# Fitting a nanobody to a Bilophila LpdD-like protein

How does a binder grip a surface where acidic and basic side chains crowd around a few nonpolar ones? This site on the LpdD-like chaperone-like domain-containing protein from Bilophila spans a strand, a helix and adjoining loops. Covering it takes water away from polar groups, which then need new partners. All structures and binding outcomes here are computed predictions, with no measurement behind them.

Target sequence: MIGDATLTRLVRGKEIVLNARRQGGDCLLSVTGGDAPHIGAAALCADGEIRRLDRNGHREGELAAELAERAASKLGCCVCAVCGIHFDGISRAEIASVVAAVRDMADTWLGSASHH

Starting nanobody: EVKLVESGGGLVQPGGSLRLSCAASGGDGIVARMGWYRQTPGKQRDLVADIGYSGSTNYGDSVKGRFTISRDNTKNTVYLQMNSLKPEDTAVYYCARFRLPQRPGGPPPPAYWGQGTQVTVSS

In silico complex, binder last:
């Protein structure tokens, strides 16, 4: 059974943290970091649907929805994912590195259920 | 509850192409994972393809390389591009959604189904 986890990656010398916390059979997922960690978007995957609220821009909302859908599909539960990552003066290549780091942490967390 | 409406079926010659669409309506969210199954008379429905919100896909072995599933989340719609069609692809094609979340450790539950659209591949 995949449980609680905290994973960290470095991008531009700043931490990006994925935190997963089981809430009964369900899961809360937080991804935050950079120069100014915050809440930029949230996504709920429940009952086969994704509902999304964006505060800061399309990219955090898409990432939150992706993580919620991936986790809900793998875990078979409701997932709420919240994303808030900000870097001052970030380049396009660096944005790709942030997204890749988040996806890698999610892969690692969700892959832990494959160890028996 | 979300309702699924298929379109795009029809009659086509071997080697031809068709594009199926399935629009989800009636809910207030985007369907997390949707796909296509097909059925010939007297047989069970077989997976053709499914796709998740972020684009992850599964394909049935007999259609890999010939069919492509895609989705437009702004329209809550999935598409199945069917190329290099063969007579054995003749079937009723059903749009389906998976029931999520499911209990950990179990197979996915049966999906909710659309009404189906006929695809016929013959000379």
């Amino acid at each position: 059974m995949i449980g609680d986890a905290t994973l960290t990656r470095l991008v531009r010398g700043k931490e990006i943290v994925l935190n997963a916390r089981r809430q009964g059979g369900d899961c809360l997922l937080s991804v935050t970091g950079g120069d100014a960690p915050h809440i930029g978007a949230a996504a709920l995957c429940a009952d086969g649907e994704i509902r999304r609220l964006d505060r800061n821009g399309h990219r955090e909302g898409e990432l939150a929805a992706e993580l919620a859908e991936r986790a809900a599909s793998k875990l078979g539960c409701c997932v709420c994912a919240v994303c808030g990552i900000h870097f001052d003066g970030i380049s396009r290549a660096e944005i790709a590195s942030v997204v890749a780091a988040v996806r890698d942490m999610a892969d690692t967390w969700l892959g832990s259920a494959s160890h028996h | 509850e979300v309702k699924l409406v298929e379109s795009g079926g029809g009659l086509v010659q071997p080697g031809g192409s068709l594009r199926l669409s399935c629009a989800a309506s009636g809910g207030d969210g985007i369907v997390a994972r949707m796909g296509w199954y097909r059925q010939t008379p007297g047989k069970q429905r077989d997976l053709v393809a499914d796709i998740g919100y972020s684009g992850s896909t599964n394909y049935g072995d007999s259609v890999k390389g010939r069919f492509t599933i895609s989705r437009d989340n702004t329209k809550n719609t999935v598409y199945l591009q069917m190329n290099s069609l063969k007579p054995e692809d003749t079937a009723v094609y059903y749009c389906a959604r998976f029931r999520l979340p499911q209990r950990p450790g179990g197979p996915p539950p049966p999906a909710y189904w659309g009404q189906g659209t006929q695809v016929t591949v013959s000379s």

Residues are numbered sequentially along each chain, without an antibody scheme. In the starting model, binder Ile30 and Ala32, in the CDR1 loop, form backbone hydrogen bonds with target Ile50 and Gly48. CDR2 meets the helix, and CDR3 reaches the helix end and nearby loops. Every change is made in the binder, and each candidate is built on and compared with the running best, initially the starting nanobody.

1. What follows from Pro101→Tyr/Arg103→Thr in CDR3, where the proline rests against target Gly76 and Cys77 and the arginine grazes Gly76? The candidate ranks worse and is dropped. It has no reliable modelled placement, so contacts cannot explain the loss, although removing a proline may loosen the loop.

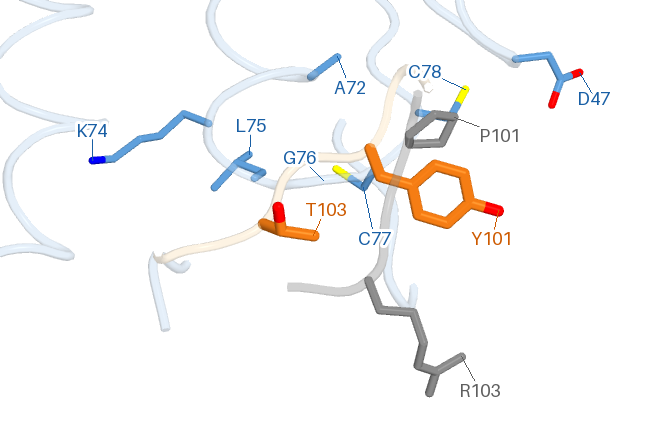
Pro101→Tyr/Arg103→Thr overlaid on the earlier pose near target Gly76 and Cys77, with old side chains gray, new ones orange and target residues blue. Each close-up shows one of several predicted models, with close polar atoms joined by dashes; the text counts only contacts that most of the models share.

2. How does Gly29→Phe/Ser54→Lys fare, given that the CDR1 glycine only brushes target Glu49, Ile50 and Arg51, and the CDR2 serine only brushes target Glu66, Glu69 and Arg70? It brings a large predicted loss, and no convincing pose emerges. Lightly touching positions may still lack room for big side chains, but either change could be responsible.

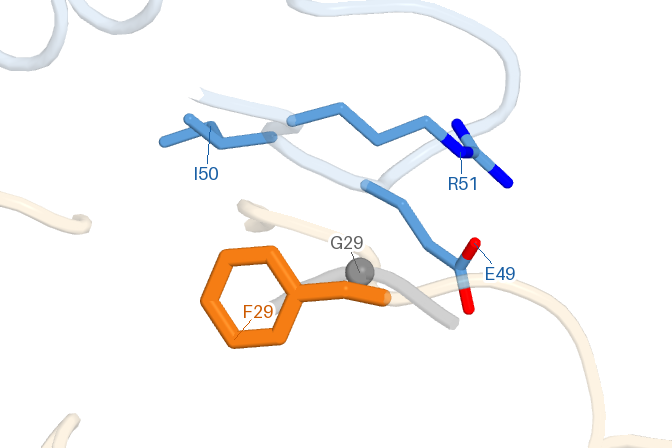
Gly29→Phe laid onto the earlier pose, beside target Glu49, Ile50 and Arg51.

3. Binder Ala32 nestles against target Gly48 and Ile50, while binder Tyr53 covers target Ile50, Ala65 and Glu69 and hydrogen-bonds to target Arg52 and Glu62. What does Ala32→Arg/Tyr53→Glu do? The calculation strongly disfavors it, leaving its placement uncertain. Arginine may crowd the strand, and glutamate would put negative charge near target acids, but the effects cannot be separated.

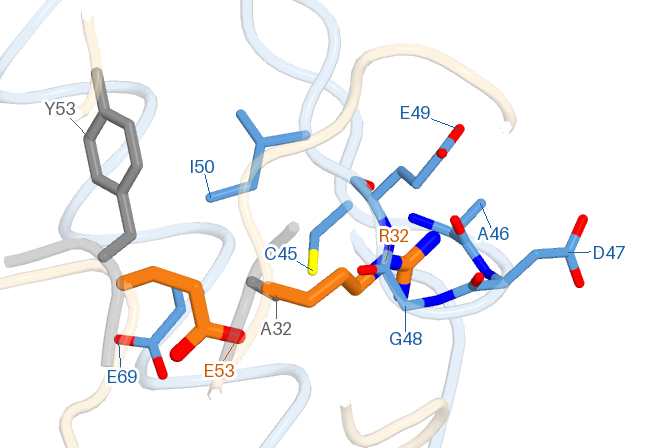
Ala32→Arg/Tyr53→Glu superimposed on the earlier pose, with target Gly48, Ile50 and Glu69.

4. Does Leu100→Asn matter, when this CDR3 leucine leans on target Ser73? The ranking is about the same, and the running best keeps leucine. Asparagine makes no lasting contact with the target, which suggests that the leucine's contact contributes little in this design.

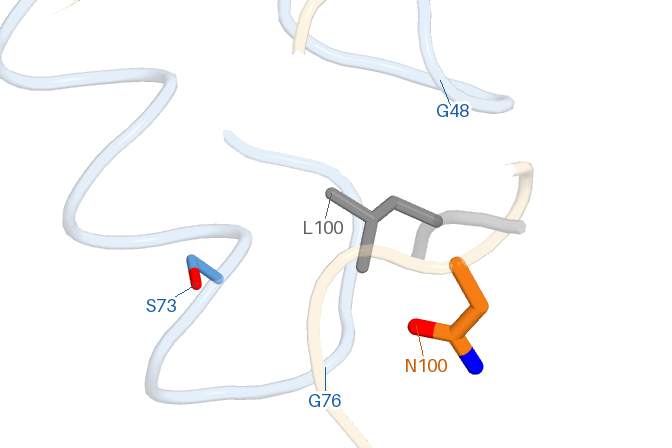
Leu100→Asn with target Gly48, Ser73 and Gly76.

5. What about Ala32→Tyr/Arg103→Leu, replacing the alanine against target Gly48 and Ile50 and the arginine skimming target Gly76? This candidate ranks far worse, with no dependable pose. A ring at position 32 could force the paired backbones apart, though the second change prevents a firm attribution.

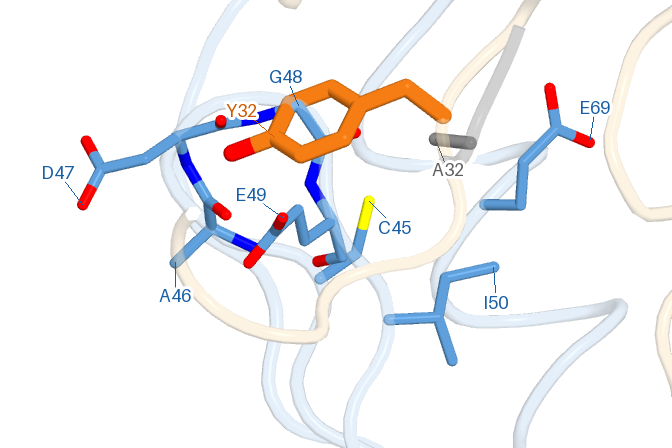
Ala32→Tyr overlaid on the earlier pose, among target Gly48, Glu49, Ile50 and Glu69.

6. Binder Gly27 lies at the fringe of target Glu49, and binder Pro101 sits against target Gly76 and Cys77. Where does Gly27→Tyr/Pro101→Asn rank? It falls far below the running best, still the starting nanobody. No trustworthy contacts are available to explain this. Glycine and proline both have unusual backbone preferences, so either loop might change shape.

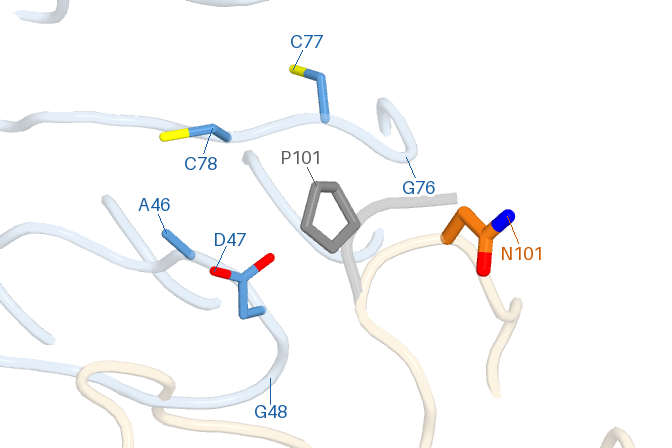
Pro101→Asn laid onto the earlier pose, near target Asp47, Gly76 and Cys77.

7. What comes of Val31→Ile/Gly52→Ser, where the CDR1 valine lightly touches target Gly48 and Glu49 and the CDR2 glycine just reaches target Glu69? The result is a predicted gain, and both changes are carried forward. Ile31 now presses against target Glu49, while Ser52 remains marginal. Binder Asp28 loses its close approach to the like-charged target Glu49, along with its packing against target Arg51. Better packing and less repulsion may help, but neither change is tested alone.

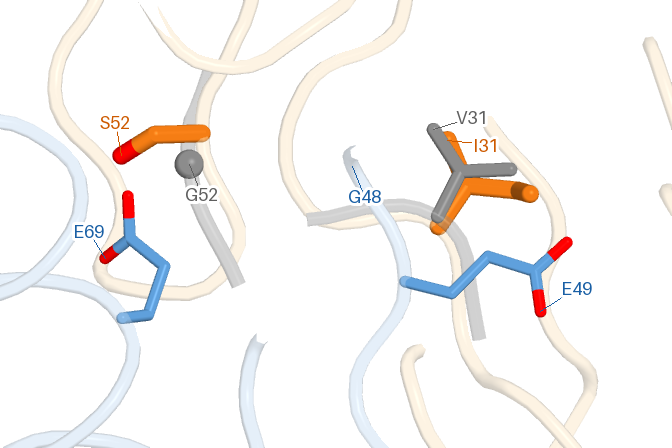
Val31→Ile/Gly52→Ser with target Gly48, Glu49 and Glu69.

8. How does Ala32→His do by itself, at the alanine that bonds to the backbone of target Gly48 and fits against target Ile50? It is heavily disfavored by the calculation and cannot be placed with confidence. This isolates position 32. The likely reading, consistent with the arginine and tyrosine candidates, is that closely paired backbones leave room only for a small side chain.

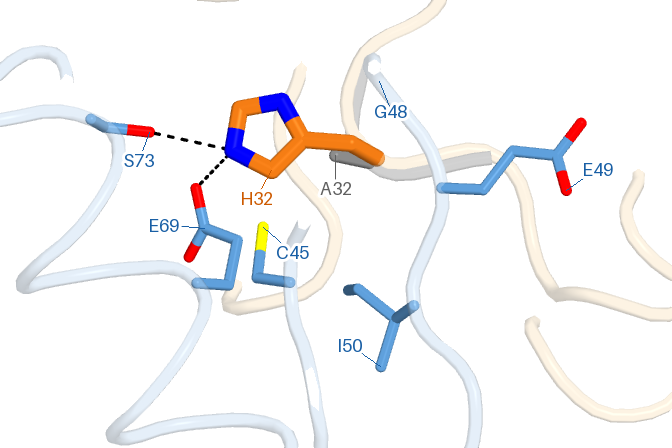
Ala32→His amid target Cys45, Gly48, Ile50 and Glu69.

9. In the running best, Arg97 of CDR3 forms a salt bridge with target Glu49. What is the effect of Arg97→Lys? The candidate ranks better and becomes the running best. Lysine keeps the salt bridge, hydrogen-bonds to the backbone of target Asp47 and lies along target Gly48 and Glu49. Its slimmer tip may fit this turn more easily while supplying the same charge.

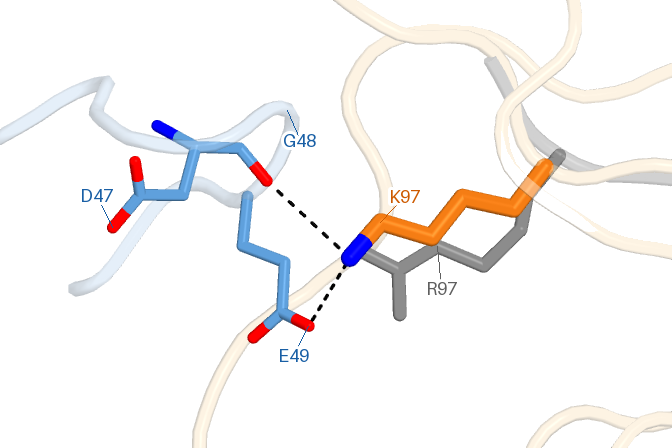
Arg97→Lys beside target Asp47, Gly48 and Glu49.

10. What happens with Lys97→Arg/Phe98→Leu, which replaces that lysine at target Asp47, Gly48 and Glu49 and a phenylalanine grazing Gly48? The prediction is essentially unchanged, so Lys97 and Phe98 stay. Arginine retains the hydrogen bond and salt bridge, and leucine has no steady partner. Leucine may offset a cost of arginine, or the preference for lysine may depend on its neighbors.

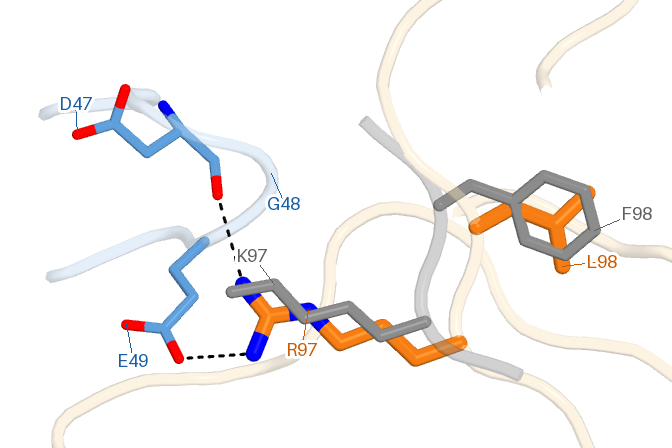
Lys97→Arg/Phe98→Leu with target Asp47, Gly48 and Glu49.

11. Binder Ile30 pairs its backbone with target Ile50, and binder Pro101 now rests on target Ser73. How is Ile30→Asn/Pro101→Gln judged? The predicted loss is large. Asn30 preserves the backbone bond, but Gln101 only skims target Ser73 and Gly76. Binder Lys97 stops packing against target Glu49, and CDR2 contacts shift along the helix. The old side chains may help shape their loops, though their separate shares are unknown.

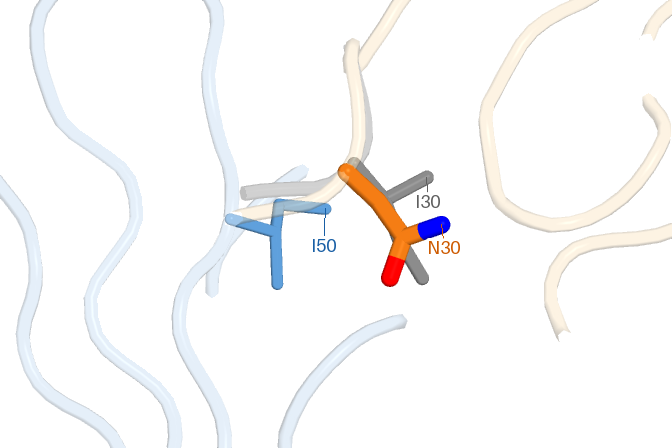
Ile30→Asn next to target Ile50.

12. What does Gly29→Ile do alone, where glycine makes only glancing contact with target Glu49, Ile50 and Arg51? It ranks far worse and yields no credible pose. Isoleucine branches right beside the backbone, so it plausibly crowds the target strand or restricts the bend of CDR1.

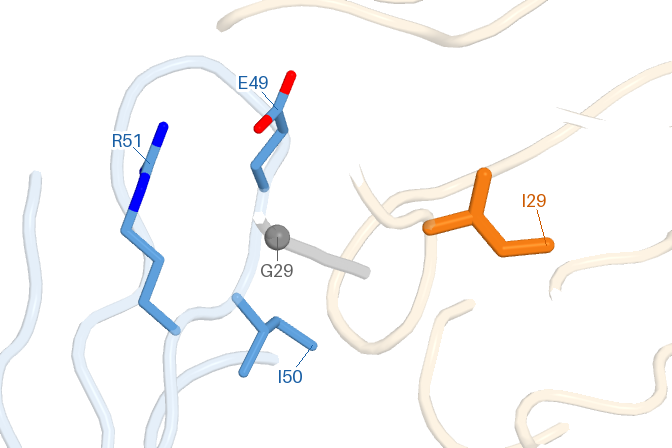
Gly29→Ile superimposed on the earlier pose, by target Glu49, Ile50 and Arg51.

13. Binder Ser52 sits just within reach of target Glu69, so what should Ser52→Asp bring? The calculation disfavors it, and serine stays. The new carboxylate lies close to that of Glu69, and among other shifts binder Ser54 loses its hydrogen bond to the same glutamate. Repulsion between like charges is the probable cause.

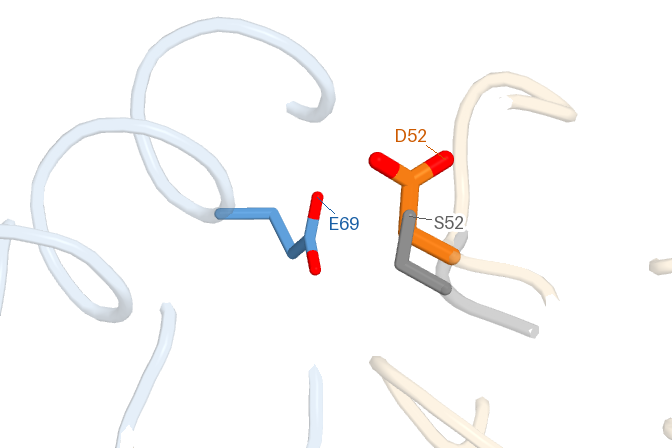
Ser52→Asp beside target Glu69.

14. How does Gly29→Ala compare, at the glycine bordering target Glu49, Ile50 and Arg51? It comes out about level, and glycine is retained. Alanine settles against target Glu49 and Arg51, and binder Ile30 gains packing on target Ile50, while binder Lys97 loses packing on target Gly48. A methyl group apparently fits, but added contact need not mean a predicted gain.

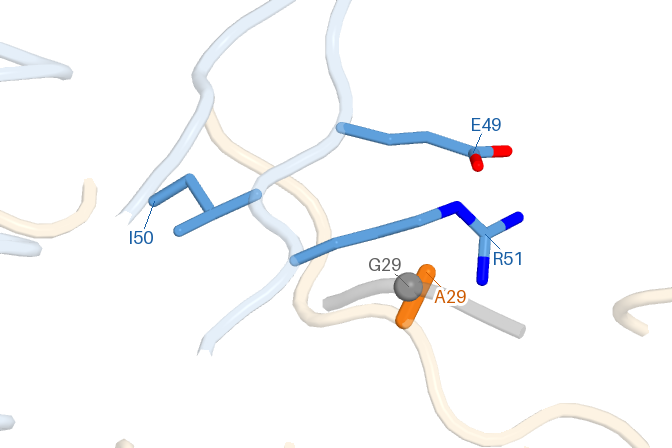
Gly29→Ala with target Glu49, Ile50 and Arg51.

15. Binder Ser54 now hydrogen-bonds to target Glu69 and leans on target Arg70, while binder Gly105 shares a backbone hydrogen bond with target Lys74. What results from Ser54→Gly/Gly105→Arg? A large predicted loss leaves the running best in place. Gly54 scarcely reaches Glu69, and Arg105 holds no stable target contact. Losing polar anchors at separate points on the helix could explain this, without showing which matters more.

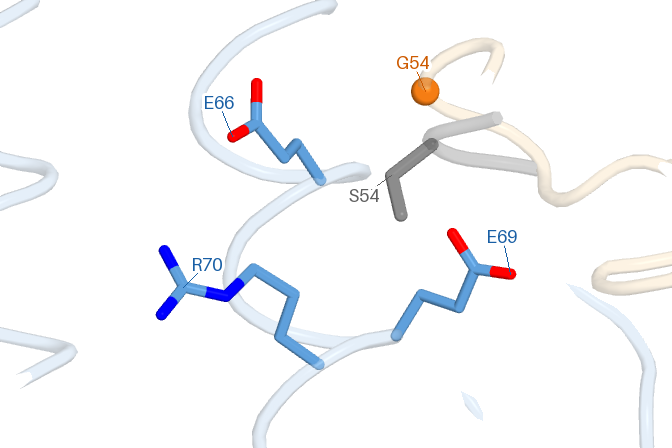
Ser54→Gly near target Glu66, Glu69 and Arg70.

16. And what of Gly29→Asp, again at the glycine that brushes target Glu49, Ile50 and Arg51? It is strongly disfavored, and the model settles on no clear arrangement. Repulsion from target Glu49 may contribute, but since isoleucine also loses and alanine is tolerated, limited room is the simpler inference.

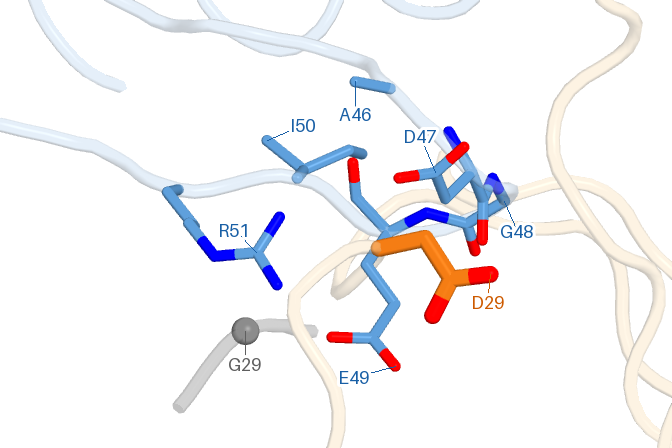
Gly29→Asp overlaid on the earlier pose, near target Asp47, Glu49 and Arg51.

17. What is the verdict on Thr57→Ile/Pro107→Arg, at CDR2 and CDR3 positions that make no persistent target contact? The pair is favored by the calculation and joins the running best. Neither new residue has a steady target partner, so contacts do not explain the gain. An indirect effect on loop shape or overall charge is possible.

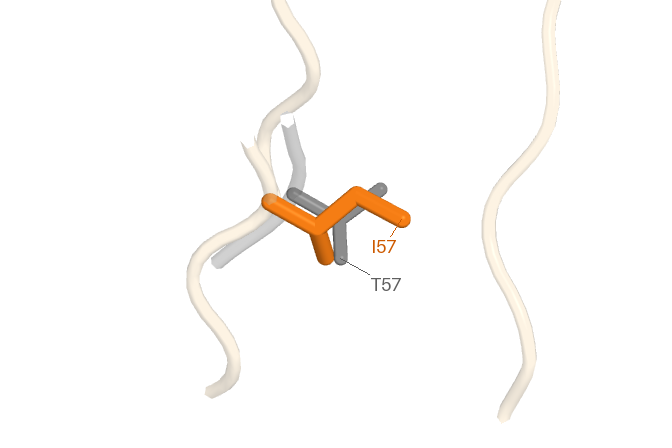
Thr57→Ile, with no target residue near enough to be drawn.

18. Binder Asp28 forms a salt bridge with target Arg51 while again lying near target Glu49, and binder Lys97 touches target Gly48 and pairs with the charge of Glu49. How does Asp28→Tyr/Lys97→His rank? It ranks worse and is set aside. Tyr28 lies against target Glu49 and Arg51, with a backbone hydrogen bond to Glu49, and His97 bonds to the backbone of Gly48. Both salt bridges disappear, as does the bond from binder Gly105 to target Lys74, and together these losses probably outweigh the new contacts.

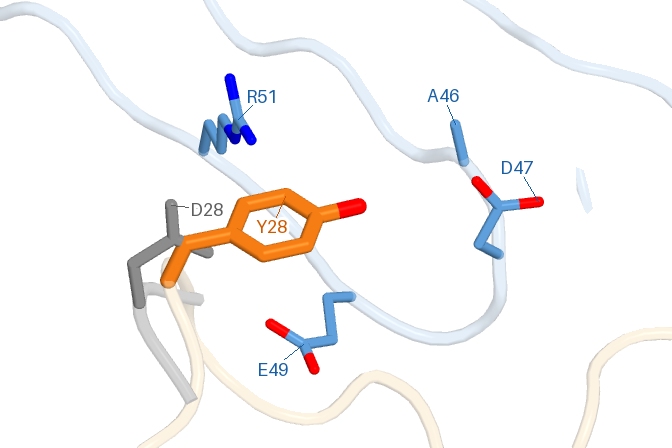
Asp28→Tyr with target Asp47, Glu49 and Arg51.

The best design overall carries Val31→Ile/Gly52→Ser/Thr57→Ile/Arg97→Lys/Pro107→Arg. It ranks far better than the start, and its interface is predicted with moderate confidence.

Final nanobody: EVKLVESGGGLVQPGGSLRLSCAASGGDGIIARMGWYRQTPGKQRDLVADISYSGSINYGDSVKGRFTISRDNTKNTVYLQMNSLKPEDTAVYYCAKFRLPQRPGGRPPPAYWGQGTQVTVSS

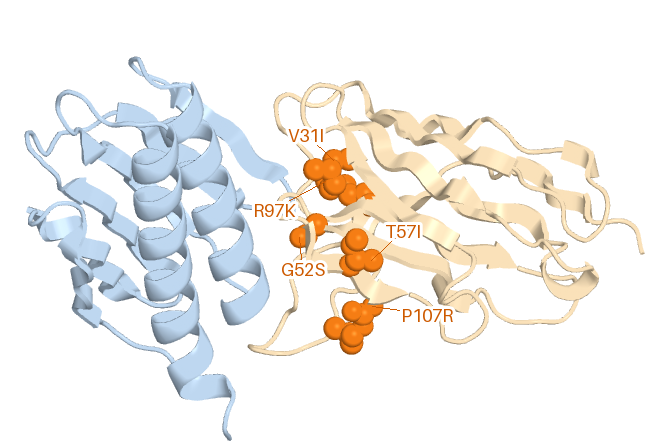
The whole final complex, with the target pale blue, the binder pale orange and side chains that differ from the start as orange spheres.

Along the target strand, the predictions favor a binder that pairs backbone with backbone, through Ile30 and Ala32 to target Ile50 and Gly48. That calls for small side chains nearby: alanine at binder position 32, and glycine or alanine at 29. Complementary charges flank the pairing, with binder Asp28 meeting target Arg51 and a positive residue at 97, lysine in the direct comparison, meeting target Glu49.

Toward the helix, the favored design lays the aromatic ring of binder Tyr53 across target Ile50, Ala65, Glu66 and Glu69, and offers Glu69 the small hydroxyl side chain of binder Ser54. In CDR3, Pro101 and Pro104 rest on target Ser73 and Leu75, and Gly105 bonds to the backbone of target Lys74. Support for keeping binder residues 28, 30, 53, 54, 101 and 105 comes only from paired changes, and Pro104 is untested. The predictions argue most directly against bulk at binder positions 29 and 32, and against an acid at 52, beside target Glu69.